Antibody substitutions at the surface of a KTSC domain

The target was a KTSC domain-containing protein from Pseudomonadota: MDRQSVVSSNLAEVGYDPNLETLEVQFKSGGIYQYFNVPAFMYERLMSADSLGRFFNTEIKGHYPEAKV

The starting design was an antibody Fv: VH: EVQLVESGGGLVKPGGSLKLSCAASGFTVNTAWMSWVRQTPEKRLEWVAMILSILGFTYYPDSVKGRFTISRDNAKNTLYLQMSSLRSEDTAMYYCARQNNKYFFEYWGQGTLVTVSS VL: DIQMTQSPASQSASLGESVTITCLASQTDEKYFAWYQQKPGKSPQLLIYAASNLMDGVPSRFSGSGSGTKFSFKISSLQAEDFVSYYCQQSVGWRLTFGGGTKLEIK

Co-folded model of the target and the binder:
Amino acid sequence: MDRQSVVSSNLAEVGYDPNLETLEVQFKSGGIYQYFNVPAFMYERLMSADSLGRFFNTEIKGHYPEAKV
Amino acid sequence: EVQLVESGGGLVKPGGSLKLSCAASGFTVNTAWMSWVRQTPEKRLEWVAMILSILGFTYYPDSVKGRFTISRDNAKNTLYLQMSSLRSEDTAMYYCARQNNKYFFEYWGQGTLVTVSS
Amino acid sequence: DIQMTQSPASQSASLGESVTITCLASQTDEKYFAWYQQKPGKSPQLLIYAASNLMDGVPSRFSGSGSGTKFSFKISSLQAEDFVSYYCQQSVGWRLTFGGGTKLEIK
Repeated sequence: MDRQSVVSSNLAEVGYDPNLETLEVQFKSGGIYQYFNVPAFMYERLMSADSLGRFFNTEIKGHYPEAKV
Repeated sequence: EVQLVESGGGLVKPGGSLKLSCAASGFTVNTAWMSWVRQTPEKRLEWVAMILSILGFTYYPDSVKGRFTISRDNAKNTLYLQMSSLRSEDTAMYYCARQNNKYFFEYWGQGTLVTVSS
Repeated sequence: DIQMTQSPASQSASLGESVTITCLASQTDEKYFAWYQQKPGKSPQLLIYAASNLMDGVPSRFSGSGSGTKFSFKISSLQAEDFVSYYCQQSVGWRLTFGGGTKLEIK
């Protein structure tokens, strides 16, 4: 999945496929994870958040099915 | 300075159609989440349409879904609300509003009045 | 359907008094809760965002609080210009809902 670099202490890159409703995150620790059933409005909230890392940890992590890539 | 100016309101018969416009200045409409919010004669505020900035996805409450369409023209820096199958309960002052990604309406236009009456 | 109950619908008070307006909301995070003021003949204006944060230029006599399903808005030491209408607003997912409003009237 195509990803873009982000400004975050924890996240390195973020990608989103609106047809699959799948968020893909590369962490600065090196892991790549996919999060499923993430609606488009949640992706836009993440990408516009004051802290992407905090938003991710509070609103996405643990709220959507995930798989390590 | 952010400004929003609505137009296109008026009197329309039930079952009719009307297209509202919102001319924006001080920002580009596709860089912000934009909404239409109406205020009924009873002074109730109702959100009726939203368009996302990045992906342009649109959302509607059940009360207007299938009858109202929000759109934007980035070249004209203008937001639209196409209304069809209008009912008397659609009578309201219609506001164009700019919001942040947390759905707070920071900027509002002055409103345009829509009256649906026989 | 998202339901929200704002109370009271109207409230009379005197200058210098304090008033509290309450919204019983759906299960929402305080991050997605806001309060608006509307003067007669004007569009609403955002006063408080994320339940408790004052917008720039809002006097400190205004405050908000709450979490979960109960949110409160307080005006301390009422001034003449405060006797207008107030609305709460929540977001649950992409759905936005306003309270029914509170009209504040001078005694």

Every structure here, and every gain, loss or neutral effect, was estimated by computation rather than measured. Binder residues are labelled heavy or light and numbered sequentially along each chain.

The Fv sat over a target helix bearing Ala40, Phe41, Glu44 and Arg45. Heavy Trp33 and the backbone of heavy residues 53 to 55 hydrogen-bonded to target Glu44, while heavy Leu52, heavy Tyr59 and light Trp94 gathered around target Phe41. Both chains met target Arg45, and the light chain also reached target Glu59 on another helix. Each trial modified the best design so far, called the template.

1. Light Tyr32Arg, in CDR-L1, was computed to be unfavorable. The tyrosine had lain against target Arg45 and hydrogen-bonded to target Glu59, whereas the variant could not be placed reliably. Arginine might pair with the glutamate, but it probably put an unwelcome positive charge beside the target's own arginine.

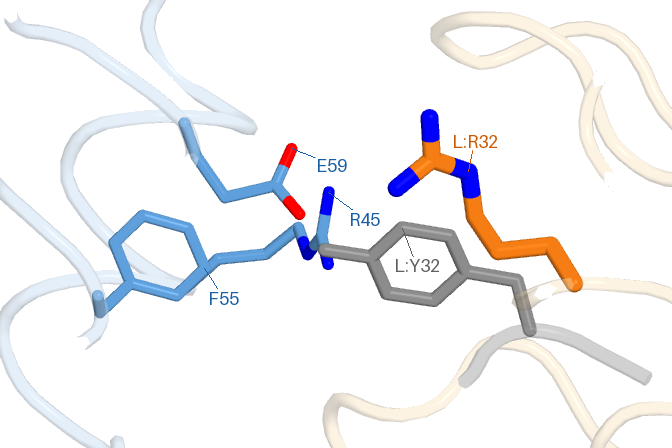
Light Tyr32Arg near target Arg45, Phe55 and Glu59, with the old side chain gray, the new one orange and target residues blue. Each close-up shows one of several predicted models, with close polar atoms joined by dashes; the description keeps to bonds found in a majority of the models.

2. Heavy Leu52Tyr, in CDR-H2, came out behind in the prediction. Leucine had fitted against target Ala40, Phe41 and Glu44, and with tyrosine no dependable binding arrangement emerged. The larger ring may have been too bulky so close to the helix.

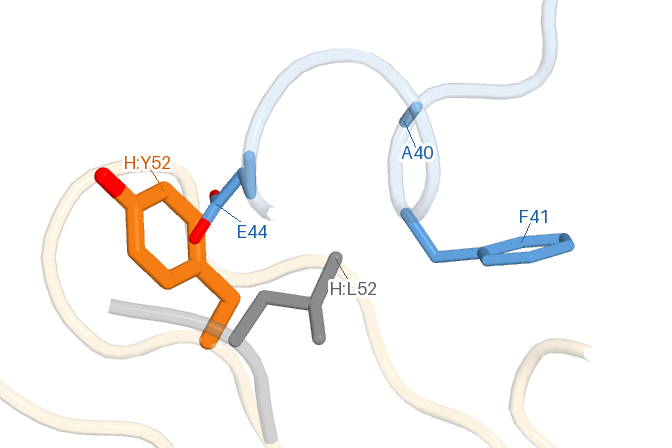
Heavy Leu52Tyr, overlaid on the template's pose, with target Ala40, Phe41 and Glu44.

3. With heavy Tyr59Gln, also in CDR-H2, predicted affinity fell. The tyrosine had rested on target Phe41, and the variant's position was uncertain. A flexible polar amide was presumably a poorer neighbor for that ring.

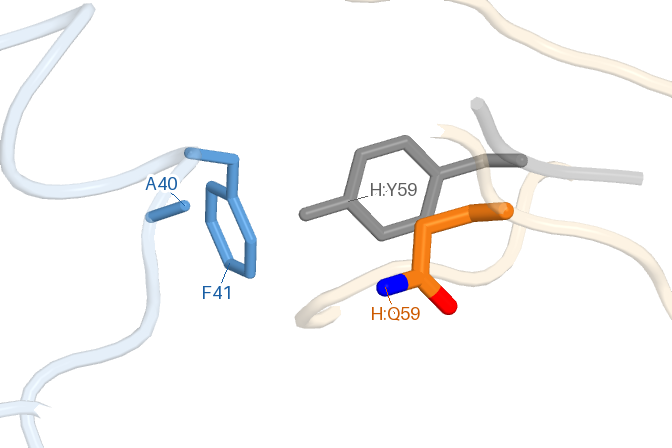
Heavy Tyr59Gln beside target Ala40 and Phe41.

4. Heavy Ile54Glu/Tyr59His together with light Tyr32Ala underperformed in silico, leaving no trustworthy model of the complex. Heavy Ile54 had contacted target Glu44, so a glutamate there may have been repelled. The other substitutions removed tyrosines that had met target Phe41, Arg45 and Glu59, so the loss could not be assigned to one change.

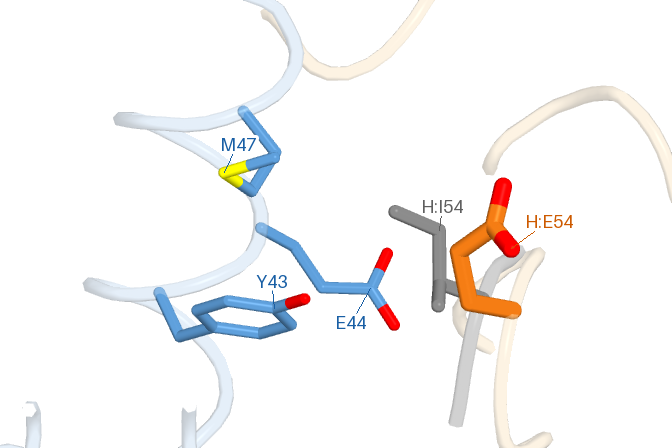
Heavy Ile54Glu, overlaid on the template's pose, with target Tyr43, Glu44 and Met47.

5. Heavy Ser53Thr/Gly56Asp/Tyr59Leu was expected to be a weaker binder. The serine had hydrogen-bonded to target Glu44, the glycine had grazed it, and the tyrosine had met target Phe41. The new contacts could not be established. An added acid near the glutamate or the missing aromatic ring might have been responsible.

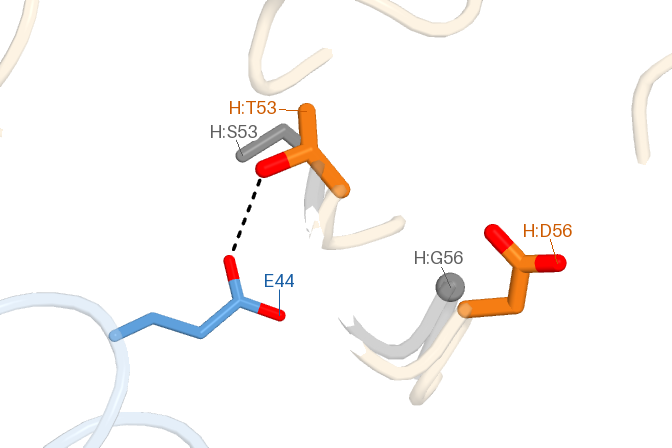
Heavy Ser53Thr/Gly56Asp near target Glu44.

6. With heavy Trp33Phe/Asn101Tyr/Tyr103Phe, predicted affinity rose sharply, and this variant became the template. In CDR-H1, heavy Phe33 gave up tryptophan's hydrogen bond to target Glu44 but stayed against target Glu44 and Arg45 and reached Ser48. In CDR-H3, heavy Tyr101 lost asparagine's side-chain hydrogen bond to target Arg45, kept the backbone one, and extended beyond target Ser48 to Ala49 and Phe55. Heavy Phe103 met target Phe41 as well as Arg45. Elsewhere, heavy Ile54 gained contact with target Met47, and heavy Ser53 lost its side-chain bond to target Glu44. Broader nonpolar contact apparently outweighed the lost hydrogen bonds, although no single substitution could be credited.

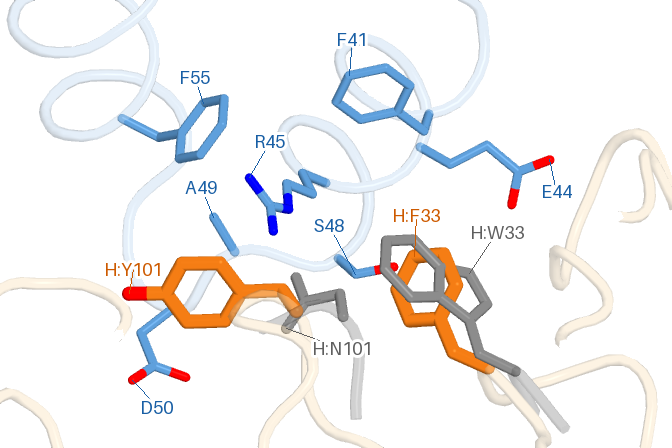
Heavy Trp33Phe/Asn101Tyr with target Phe41, Glu44, Arg45, Ser48, Ala49, Asp50 and Phe55.

7. Light Ser91Trp, in CDR-L3, came out far behind in the prediction. Serine had only brushed target Arg45, and the variant found no convincing fit. Sparse contact need not mean spare room, and the indole probably crowded the arginine or neighboring loops.

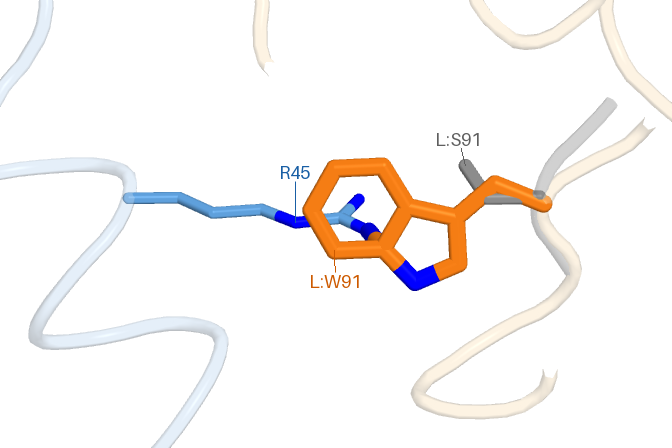
Light Ser91Trp beside target Arg45.

8. Light Lys31Leu, in CDR-L1, was computed to be unfavorable. Lysine had formed a salt bridge with target Glu59, while leucine made no persistent target contact. Heavy Phe57 also lost touch with target Pro18. The missing charge pair was the simplest explanation.

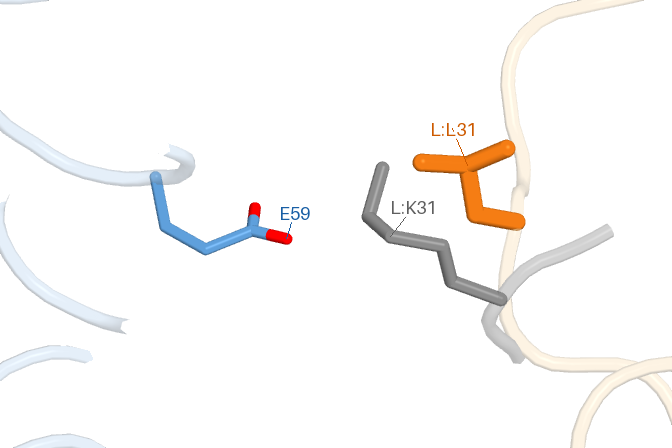
Light Lys31Leu near target Glu59.

9. Light Trp94Tyr, in CDR-L3, left predicted affinity essentially unchanged and was not kept. Both side chains lay against target Phe41, suggesting that either aromatic ring could serve.

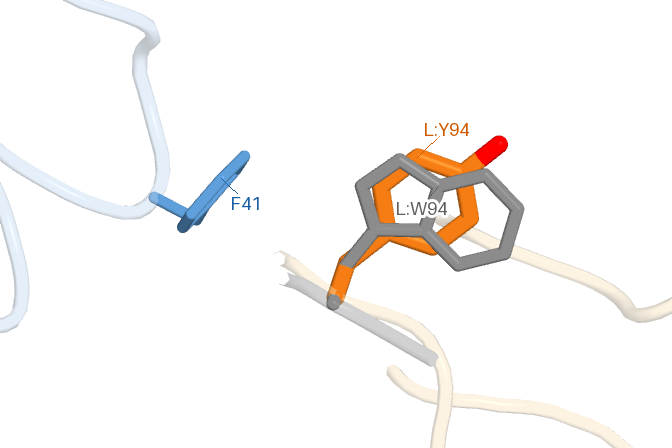
Light Trp94Tyr with target Phe41.

10. Heavy Leu52Asn was expected to be a much weaker binder. Leucine's contacts with target Ala40, Phe41 and Glu44 gave way to an unresolved interface. Asparagine is similar in size but polar, so this result and the earlier tyrosine implied a need for both moderate size and nonpolar character.

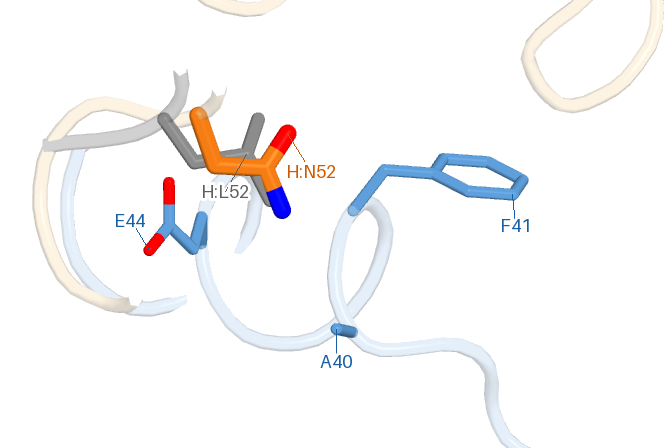
Heavy Leu52Asn with target Ala40, Phe41 and Glu44.

11. Heavy Ser53Gly/Ile54Thr with light Gly93Ser came out level in the prediction, and the template stood. Both heavy positions lost their backbone hydrogen bonds to target Glu44, the isoleucine's contact with target Met47 disappeared, and heavy Leu52 and Leu55 left target Ala40. In exchange, light Ser93 settled against target Phe41, which glycine had only skimmed, and heavy Lys102, light Ser91 and light Val92 gained backbone bonds to target Arg45. The gains and losses may have cancelled.

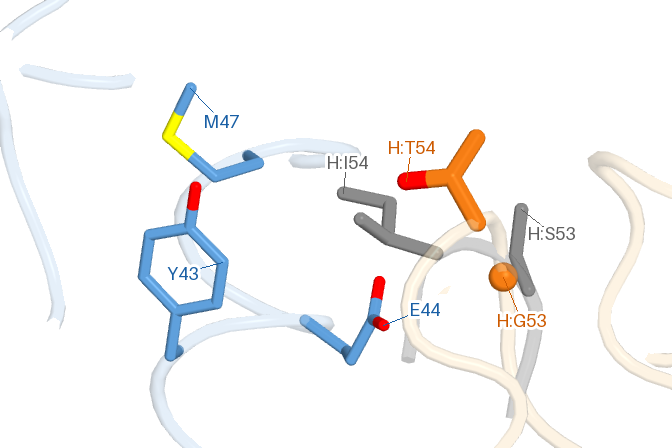
Heavy Ser53Gly/Ile54Thr near target Tyr43, Glu44 and Met47.

12. Heavy Ser53His was computed to be neutral and was not carried forward. Histidine preserved the backbone bond to target Glu44 and added a hydrogen bond to target Ser48, while heavy Ile54 reached target Tyr43. However, heavy Phe33 lost target Ser48 and heavy Leu55 lost target Ala40, perhaps offsetting those additions.

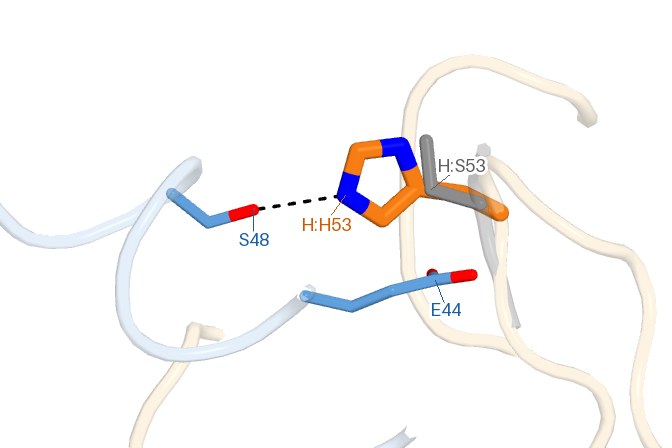
Heavy Ser53His with target Glu44 and Ser48.

13. Heavy Gly56Asp/Tyr59Ile/Tyr101Phe underperformed severely in silico, and its placement was unreliable. Heavy Gly56 and Tyr59 had made only glancing contacts in this template, while heavy Tyr101 had covered target Ser48, Ala49 and Phe55. As in trial 5, aspartate may have been repelled by target Glu44, but changing either tyrosine could also have mattered.

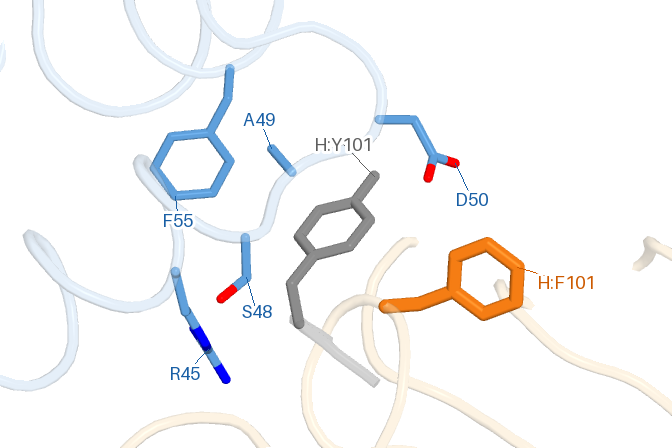
Heavy Tyr101Phe, overlaid on the template's pose, with target Arg45, Ser48, Ala49, Asp50 and Phe55.

14. Heavy Lys102Leu, in CDR-H3, came out ahead in the prediction and became the template. Both residues merely grazed target Arg45, but light Ser91 and Val92 now formed backbone hydrogen bonds to it. Removing a nearby positive charge may have helped the arginine settle. Those bonds had also appeared in trial 11 without a net gain, so this explanation remained tentative.

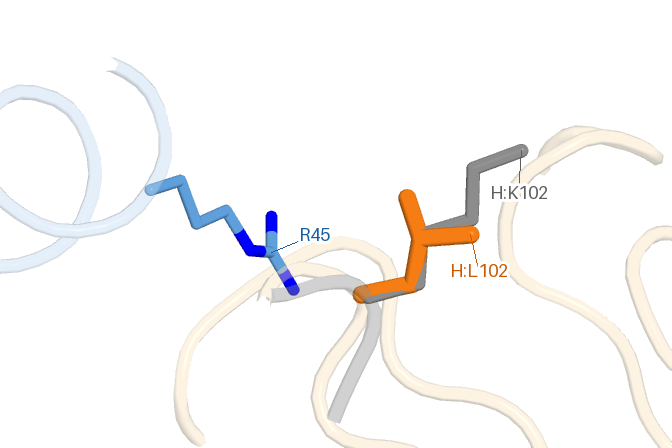
Heavy Lys102Leu beside target Arg45.

15. With heavy Phe103Leu, predicted affinity fell steeply. Phenylalanine had spanned target Phe41 and Arg45, whereas leucine reached only the former. Heavy Phe33 shifted from target Ser48 to Arg45, heavy Leu52 lost target Ala40, and heavy Phe57 lost target Pro18. A flat ring probably supported the arginine in a way that a branched side chain could not.

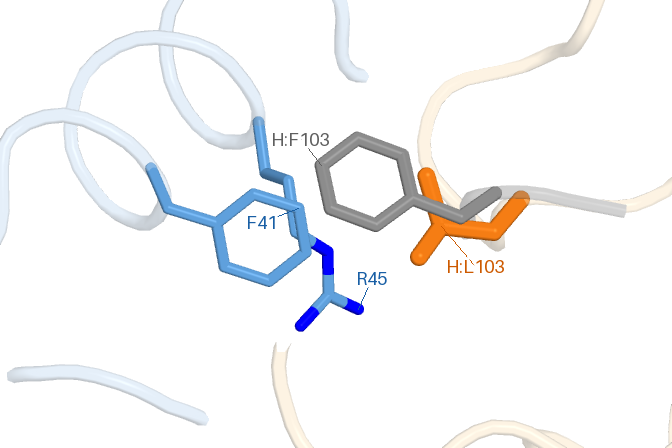
Heavy Phe103Leu with target Phe41 and Arg45.

The best design, from trial 14, carried heavy Trp33Phe/Asn101Tyr/Lys102Leu/Tyr103Phe. It had a confidently modelled interface and was expected to be a much stronger binder than the starting Fv.

Its sequence was: VH: EVQLVESGGGLVKPGGSLKLSCAASGFTVNTAFMSWVRQTPEKRLEWVAMILSILGFTYYPDSVKGRFTISRDNAKNTLYLQMSSLRSEDTAMYYCARQNYLFFFEYWGQGTLVTVSS VL: DIQMTQSPASQSASLGESVTITCLASQTDEKYFAWYQQKPGKSPQLLIYAASNLMDGVPSRFSGSGSGTKFSFKISSLQAEDFVSYYCQQSVGWRLTFGGGTKLEIK

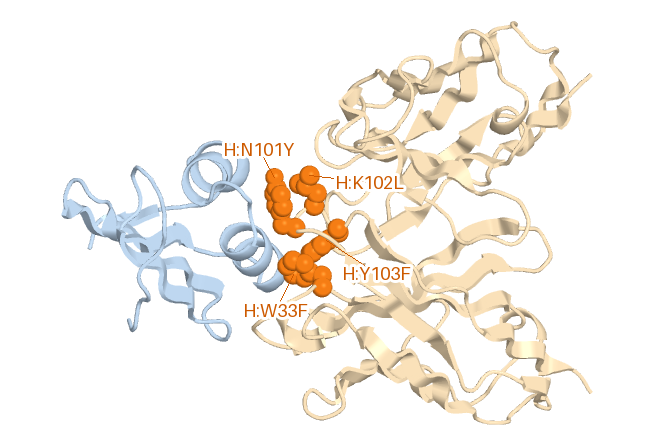
The final complex, with the target pale blue, the binder pale orange and side chains that differ from the start as orange spheres.

Overall, the predictions favored nonpolar and aromatic cover around target Phe41 and Arg45: leucine at heavy 52, an aromatic ring at heavy 103, and tryptophan or tyrosine at light 94. Heavy Phe33, Tyr101 and Phe103 were favored as a group that extended the interface to target Ala49 and Phe55, and leucine was preferred to lysine at heavy 102. The backbones of heavy 53 to 55 and light 91 and 92 held target Glu44 and Arg45, respectively, with some side-chain freedom at heavy 53 and 54. Light Lys31 and Tyr32 supplied a positive charge and a hydrogen bond for target Glu59.

The predictions disfavored bulky rings at heavy 52 or light 91, polar amides at heavy 52 or 59, and loss of the light chain's partners for target Glu59. Acidic residues near target Glu44 also looked unfavorable, although they were tested only alongside other substitutions.